# A minibinder against a Pseudomonas DUF2059 domain-containing protein

The binder covered a mostly helical surface on a DUF2059 domain-containing protein from Pseudomonas, where small and nonpolar side chains lay between charged patches. All structures and binding outcomes here were computed, and none was measured.

Target sequence: MKVLYTLLALLALSGLGGTAYAKAPAAEAAREFVVKSQAGANLGPIALSAAMRTNTYGLLTAQVGSQQAEKSVTAAIKGLLPKYQPQWDQHLVEAYSQSFSAKELASLASEGRESKYADKVMSKQPDIGKAMQASARPVLIELVTEALKVAVAAHPVK

Starting binder, 85 residues: MSDIYDFDDKQLKSLEKRVKKSGFPEDKKEFLRDLIEEYKEAKKEGASKEKLRIIALLILALLGQGADGEPLDKEALKRFIDEVP

The predicted pose of the binder on its target:
């Protein structure tokens, strides 16, 4: 076991399989951080905000009023979160692993607010946001699209 | 273990300073200030860790959104925040 880790570390330092092997510990530490901090817990509000800007939401509002449209779409999003949350969180794992080292992420996961890297989480949000916009937009679009379909189906036209 | 989203007064002042020094449009700055005040009021009222985390994550998401990013809808965010115990 320890000999295997030593050989993999040497291969990473020699450049064979380089950045992929060097980032495997960061990805595992990022996963621990994302899970423990629940960094993806704002997906629901973000999805509702995105849904409210669609033409479909506008049509639903015209059909049933803004209060019923918001209630129905919110309920649909909440019901769909278990399906989409893991995909969203995986993109966060990748985003954090690109901006933080394994050491920094391990400290953040174990020490939370007391970590000497806690301020870096705030300062790196532009990098995290850019990575999420580049990679996670399809997850958000699929969630919003399915939620709107569910909400529209709850109010059939007669 | 301390929740990274349990902001103390020093971190909240740091966030306010970051908003003030940002190049964000004034309506986005106002939204960020409103969320920071929502966080402070929720914490003062003893809101759950889950609620405080969601508000904090929304602040961080807005900070990470570029100047040309789609603005978050304030009523949508309040809808989800208000439903957390």
């Amino acid at each position: 076991m320890k000999v295997l880790y030593t050989l993999l570390a040497l291969l990473a330092l020699s450049g064979l399989g380089g950045t992929a092997y060097a980032k495997a510990p960061a990805a595992e530490a990022a996963r621990e951080f994302v899970v423990k901090s629940q960094a993806g817990a704002n997906l629901g509000p973000i999805a509702l905000s995105a849904a409210m800007r669609t033409n479909t939401y506008g049509l639903l509002t015209a059909q049933v009023g803004s209060q019923q449209a918001e209630k129905s779409v919110t309920a649909a999003i909440k019901g769909l979160l278990p399906k989409y949350q893991p995909q969203w969180d995986q993109h966060l794992v990748e985003a954090y692993s690109q901006s933080f080292s394994a050491k920094e992420l391990a400290s953040l996961a174990s020490e939370g607010r007391e970590s000497k890297y806690a301020d870096k989480v705030m300062s790196k949000q532009p990098d995290i946001g850019k990575a999420m916009q580049a990679s996670a937009r399809p997850v958000l679009i699929e969630l919003v699209t399915e939620a709107l379909k569910v909400a529209v189906a709850a109010h059939p036209v007669k | 273990m301390s929740d990274i989203y349990d902001f103390d007064d020093k971190q909240l002042k740091s966030l306010e300073k970051r908003v003030k020094k940002s190049g964000f449009p004034e309506d986005k700055k106002e939204f960020l200030r409103d969320l920071i005040e929502e966080y402070k009021e929720a914490k003062k009222e003893g809101a759950s860790k889950e609620k405080l985390r969601i508000i904090a994550l929304l602040i961080l998401a807005l900070l990470g959104q570029g100047a040309d990013g789609e603005p978050l809808d304030k009523e949508a965010l309040k809808r989800f925040i208000d439903e957390v115990p």

Binder helices 3 and 4 and the loop between them lay along target Q38 to R53, with helix 4 reaching target T74 and K78. The binder's N-terminal loop and helix 1 covered a second patch around target F33, R113 and M122. Each mutant was compared with the reference, the best design up to that point.

1. In D68N+L77I, binder D68 had no stable contact, while L77 on helix 4 rested on target P45. With these mutations, the binder was predicted to bind about as tightly, and the reference stood. I77 stayed on P45 and N68 only grazed target Q133, so the interface probably changed little.

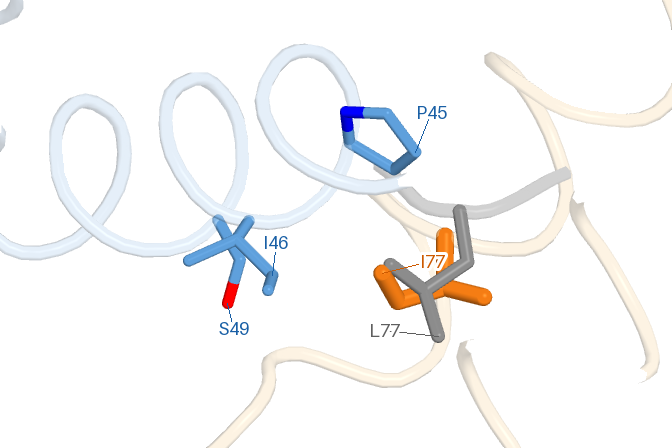
L77I beside target P45, I46 and S49, with the old side chain gray, the new one orange and target residues blue. Only one of the repeated predictions is pictured each time, with dashes for its possible hydrogen bonds; some don't hold up in repeat predictions, and the text doesn't count them.

2. E70K+F80W changed binder E70, which paired with target R53, and F80, which lay against target G44, P45, L48, T74 and K78. The pair favored predicted binding and became the reference. K70 lost the salt bridge, while W80 kept the phenylalanine's partners and added target I77. The larger indole plausibly filled this hollow between helices better, although neither mutation was tested alone.

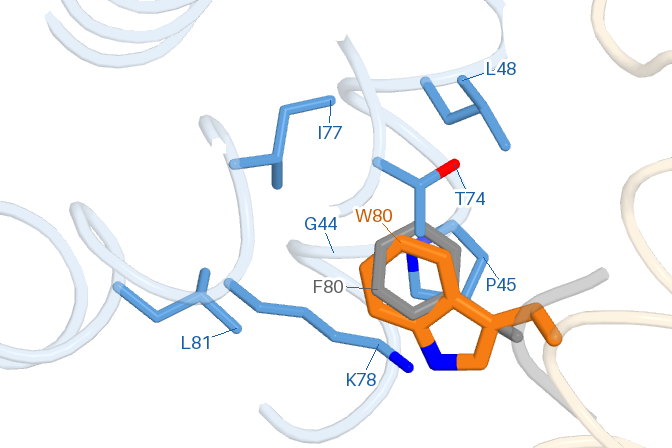
F80W among target G44, P45, L48, T74, I77, K78 and L81.

3. In Q11E+D73L, binder Q11 had brushed target R113, D119 and M122, while D73 touched M52 and made a backbone hydrogen bond to S49. The modelled interaction was undermined, and the mutant was dropped. E11 gained a salt bridge to R113 and L73 spread over target S49, M52 and R53, though binder M1 left target E111. These contacts did not readily explain the loss.

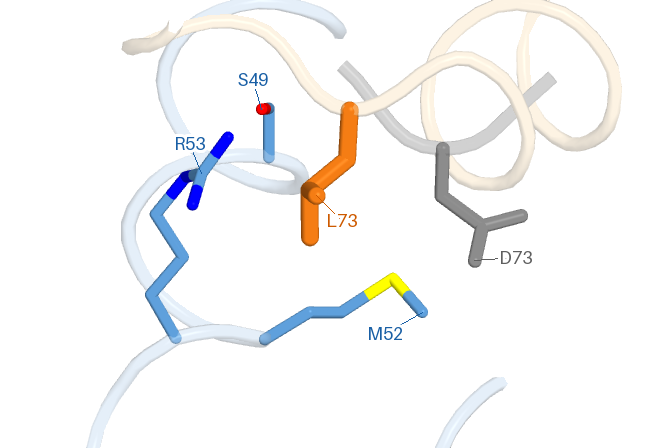
D73L beside target S49, M52 and R53.

4. I4S+W80V shortened binder I4, which sat against target F33, A118 and V121, and W80 in its hollow. In the prediction, the binder held the target far less firmly, so the reference stayed. S4 made only glancing contacts, V80 reached just P45, and the salt bridge from binder E83 to target K78 disappeared. Lost nonpolar packing at either site, or both, was the likely cause.

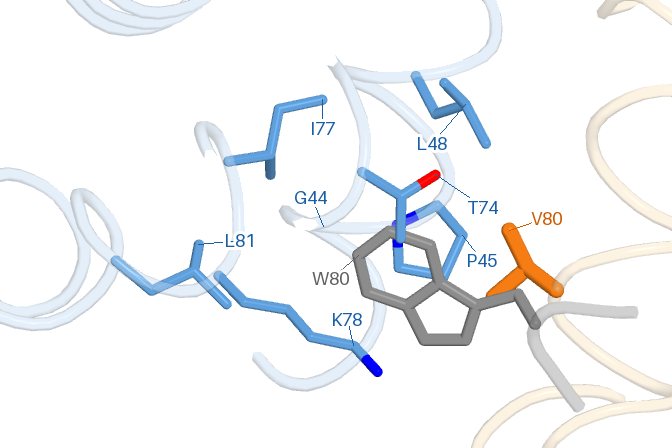
W80V with target P45, L48, T74, K78 and their neighbors.

5. R53L+A76H replaced binder R53, which touched target Q38 and hydrogen-bonded to the S37 backbone, and A76, which touched M52. Swapped into the reference, the pair severely impaired computed binding and was discarded. L53 met target Q38 and A41 without that hydrogen bond, H76 bonded to target E70, and the binder's N-terminal contacts rearranged. Losing the arginine or crowding the alanine's position could have been responsible.

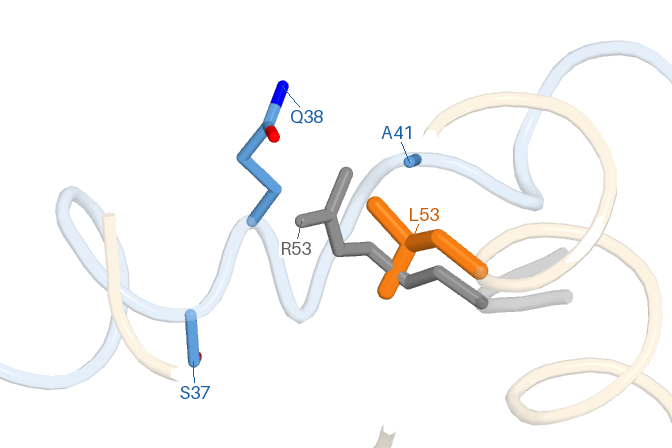
Binder R53L near target S37, Q38 and A41.

6. D6W+P71D altered two binder loop residues that made backbone hydrogen bonds, D6 to target R113 and P71 to target R53. The mutant was expected to bind about as tightly and was not kept. W6 leaned on R113, while the D71 backbone bonded to target S49 and R53. Main-chain bonding may explain why position 71 tolerated such a different side chain.

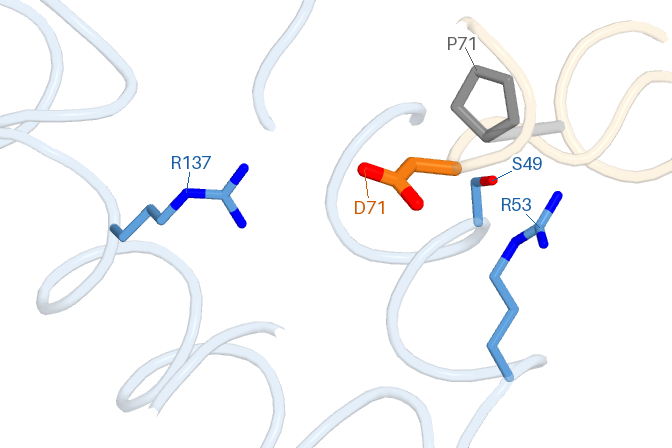
P71D near target S49, R53 and R137.

7. In S2R+D3Q, binder S2 had paired backbone to backbone with target R113, which D3 only skimmed. The mutations had an essentially neutral influence on predicted binding, leaving the reference in place. R2 kept the backbone bond but brought positive charge near R113, while Q3 reached target S37. Small gains may have offset the repulsion.

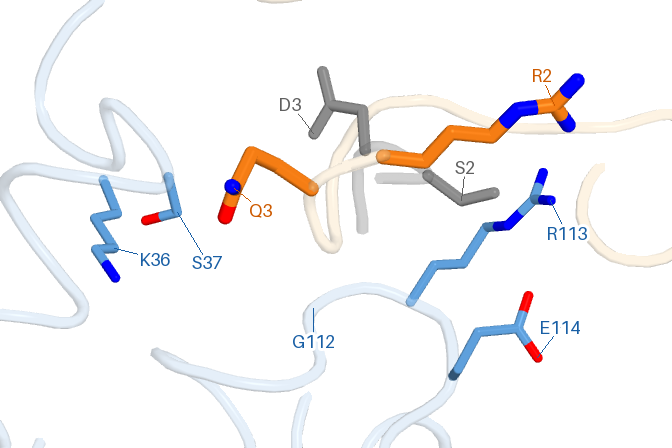
S2R+D3Q beside target K36, S37, G112, R113 and E114.

8. R53D+E83D reversed the charge of binder R53, next to target S37 and Q38, and shortened E83, the partner of target K78. The computed interaction was badly undermined, and the pair was dropped. The binder adopted a different pose, with D53 against target T54, N55 and T56, and D83 lacking a lasting partner. One or both original side chains presumably helped set the binder's orientation.

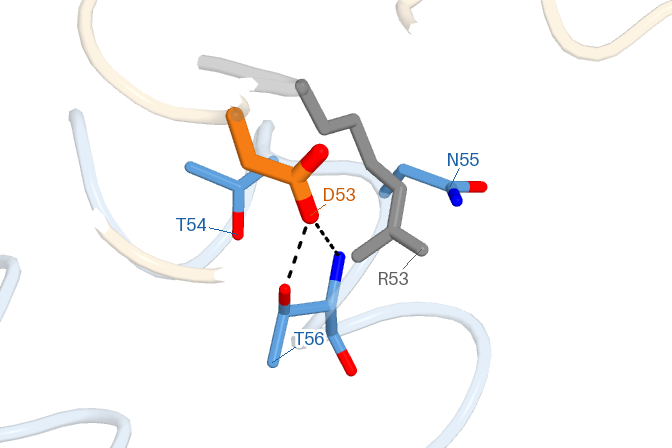
Binder R53D near target T54, N55 and T56, with the old binder laid onto the new pose.

9. R53S+W80L put smaller residues at binder R53, beside target S37 and Q38, and at W80, in the hollow by P45 and L48. The binder was predicted to hold the target much less firmly, and the reference remained. It could not be placed reliably, so no new contacts could be read. Trimming two interface side chains together may have left too little to seat it.

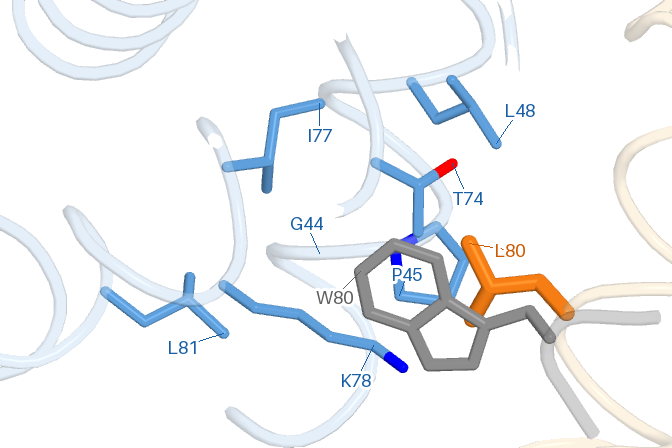
W80L with target G44, P45, L48, T74, I77, K78 and L81.

10. In D8W+L58K, binder D8 had formed a salt bridge with target R113, and L58 had covered target N42 and P45. Introduced into the reference, the mutations greatly impaired modelled binding and were rejected. No dependable pose emerged. Burying a lysine's charge against proline would probably be costly, though removing the aspartate could also have mattered.

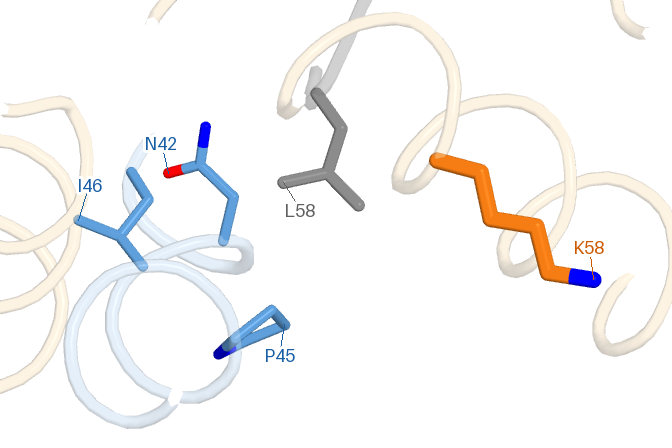
L58K near target N42, P45 and I46, with the mutant laid onto the earlier design's pose.

11. L57M+R79I changed binder L57, which nestled against target A39, A41 and N42, and R79, which paired with target E70. The binder was predicted to bind far less tightly, and neither mutation was kept. M57 shifted toward Q38 and lost the backbone hydrogen bond to N42, which binder L58 also left. I79 touched target L48, M52 and E70 but could form no salt bridge. Extra nonpolar contact apparently did not make up for these losses.

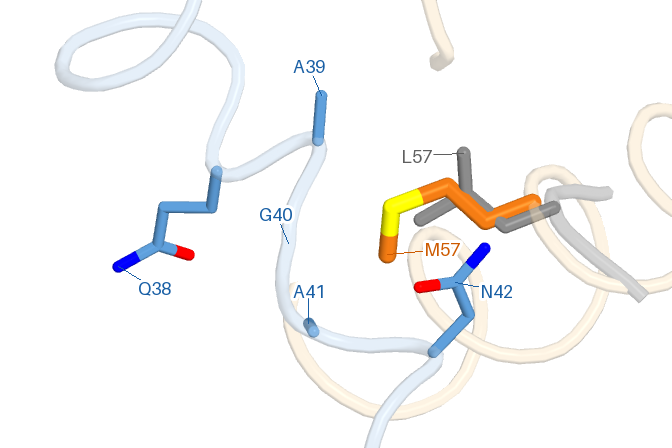
L57M along target Q38, A39, G40, A41 and N42.

12. Q11T+L77I revisited binder Q11, in light contact with target R113, D119 and M122, and L77, on target P45. The combination favored computed binding and became the reference. T11 had no persistent contact and I77 still met P45, so the contacts did not explain the gain. L77I had been neutral alongside D68N, which pointed toward Q11T without isolating it.

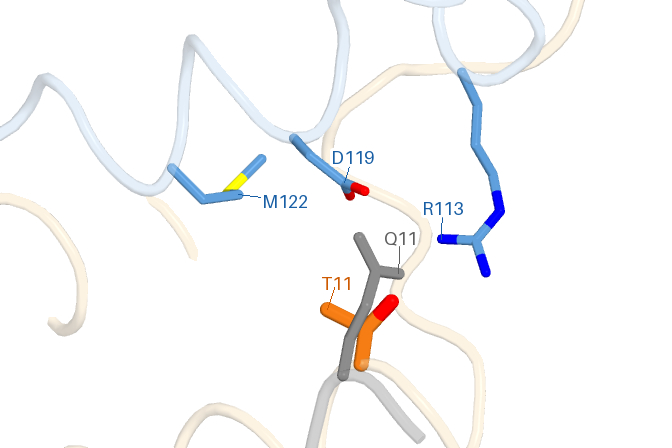
Q11T near target R113, D119 and M122.

13. In R18Y+W80F, binder R18 had hydrogen-bonded to the target M122 backbone, and W80 by now reached target L81 as well as I77. The predicted interaction was strongly undermined, and the reference stood. Y18 made no stable contact, and F80 fell short of both those residues. This fitted a preference for tryptophan, but the lost hydrogen bond may have contributed.

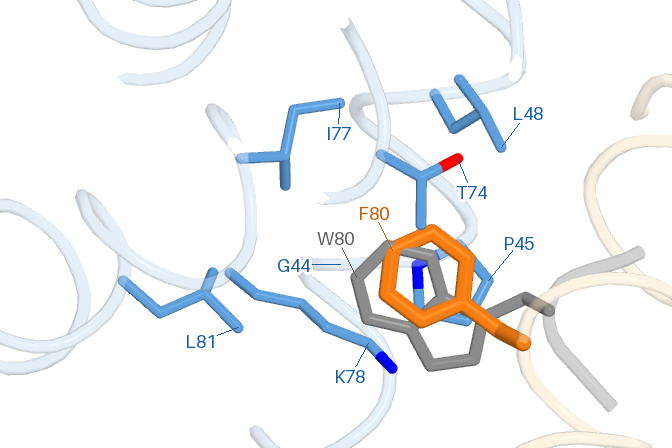
W80F among target P45, L48, I77, L81 and their neighbors.

14. F7L+D8E changed binder F7, on target M122, and D8, paired with target R113. The modelled binder held the target about as firmly, and the mutant was not carried forward. L7 only grazed M122, while E8 preserved the salt bridge despite approaching target E114. The aromatic ring seemed dispensable in this setting.

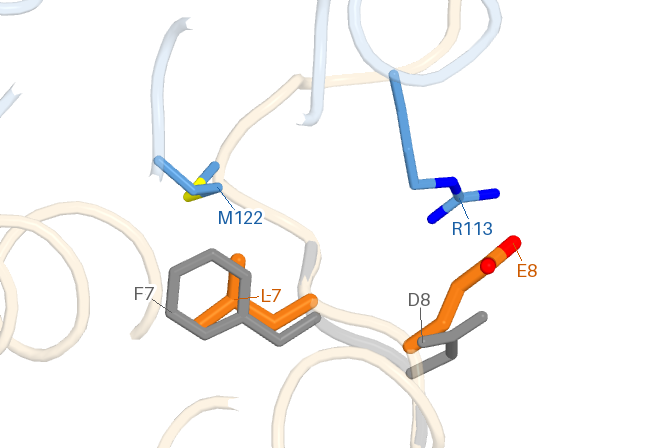
F7L+D8E beside target R113 and M122.

15. L58G+L72A cut back two binder leucines, L58 on target N42 and P45, and L72 on I46. Placed in the reference, the pair sharply impaired predicted binding and was discarded. G58 lost contact, A72 merely brushed target S49, and binder I77 came off P45. The nonpolar patch was probably left poorly covered, and glycine may also have loosened helix 3.

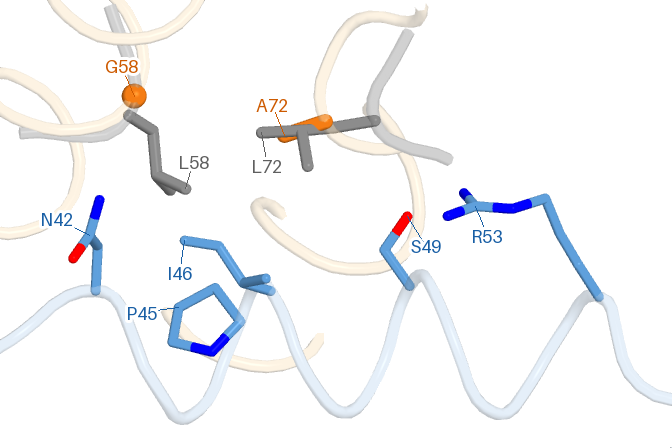
L58G+L72A near target N42, P45, I46, S49 and R53.

16. In L72Y+E75K, binder L72 had rested on target I46, while E75 touched M52 and lay near the like charge of target E70. With these mutations, the binder was predicted to bind more tightly, and it became the reference. Y72 covered I46 and S49 and made a backbone hydrogen bond to target R53, while K75 scarcely touched M52 and E70. Binder D73 and R79 also gained packing. Broader coverage, relief of repulsion or both could explain the gain.

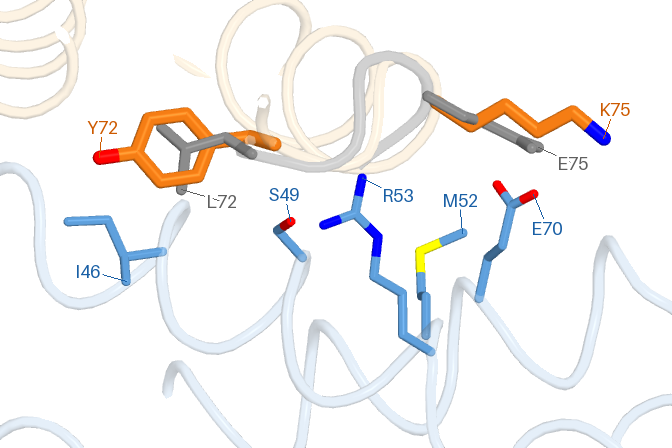
L72Y+E75K beside target I46, S49, M52, R53 and E70.

17. S2K+Y5F altered binder S2, backbone-bonded to target R113, and Y5, on target S37. Their influence on computed binding was roughly neutral, and the reference was retained. K2 kept the backbone bond, as arginine had, and F5 added target A39, but binder D8 lost its salt bridge to R113. Position 2 again seemed to work mainly through its backbone.

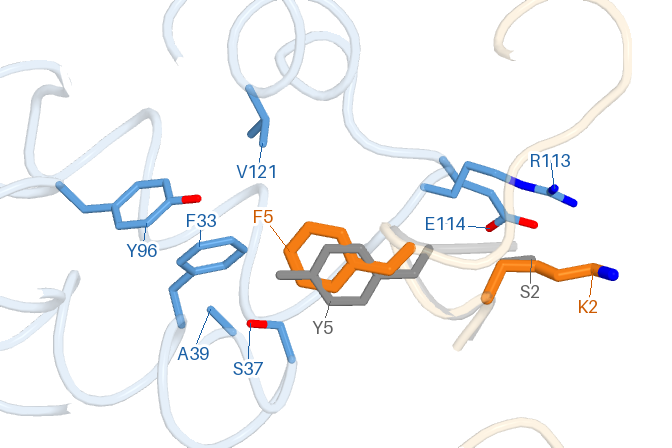
S2K+Y5F near target F33, S37, A39 and R113.

18. L57F+W80Y replaced binder L57, against target A39, A41 and N42, and W80, deep in its hollow. The modelled interaction was undermined, and the mutant was set aside. F57 kept the backbone bond to N42 but traded A41 for target S37 and Q38. Y80, like phenylalanine, missed target I77 and L81. A poorer fit at either position could have accounted for the decline.

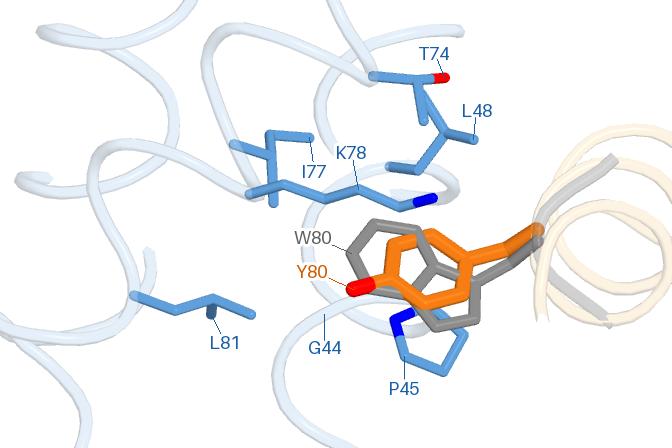
W80Y among target G44, P45, L48, T74, I77, K78 and L81.

The best design was mutant 16, which carried Q11T+E70K+L72Y+E75K+L77I+F80W relative to the start. It was predicted to bind far better than the starting binder, with a confidently modelled interface.

Final binder: MSDIYDFDDKTLKSLEKRVKKSGFPEDKKEFLRDLIEEYKEAKKEGASKEKLRIIALLILALLGQGADGKPYDKKAIKRWIDEVP

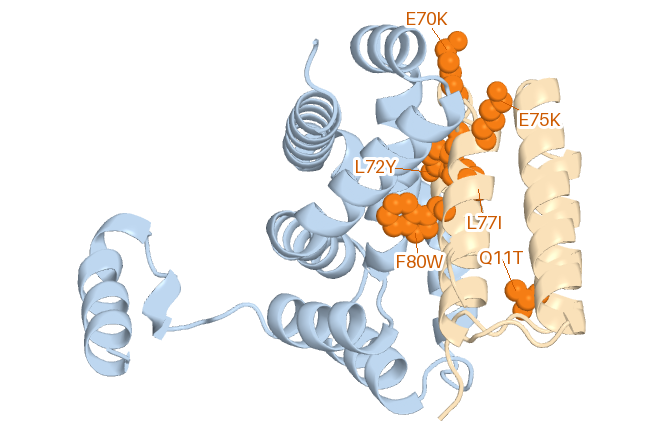
The whole final complex, with the target pale blue, the binder pale orange and side chains that differ from the start as orange spheres.

The predictions favored generous nonpolar coverage of the target from A39 to M52, although every inference came from paired mutations. On the binder, that meant leucines at 57 and 58 over target A39 to P45, tyrosine at 72 over I46 and S49, and an aliphatic residue at 77 on P45. They also favored tryptophan at 80, the only residue tried there that reached target I77 and L81.

Around this core, the favored designs kept binder A76 small, R53 beside target Q38, and R18 within reach of the target M122 backbone. They paired binder R79 with target E70 and E83 with target K78, and the best had lysine in place of an acid at 75. At the second patch they retained a nonpolar binder I4 against target F33 and V121 and had threonine at 11, while binder positions 2, 3 and 5 to 8 accepted some substitutions with little effect.

The predictions argued against shrinking the nonpolar anchors, putting charge or glycine at binder 58, reshaping L57 or replacing binder R53. Extra contacts at the rim did not by themselves signal better predicted binding.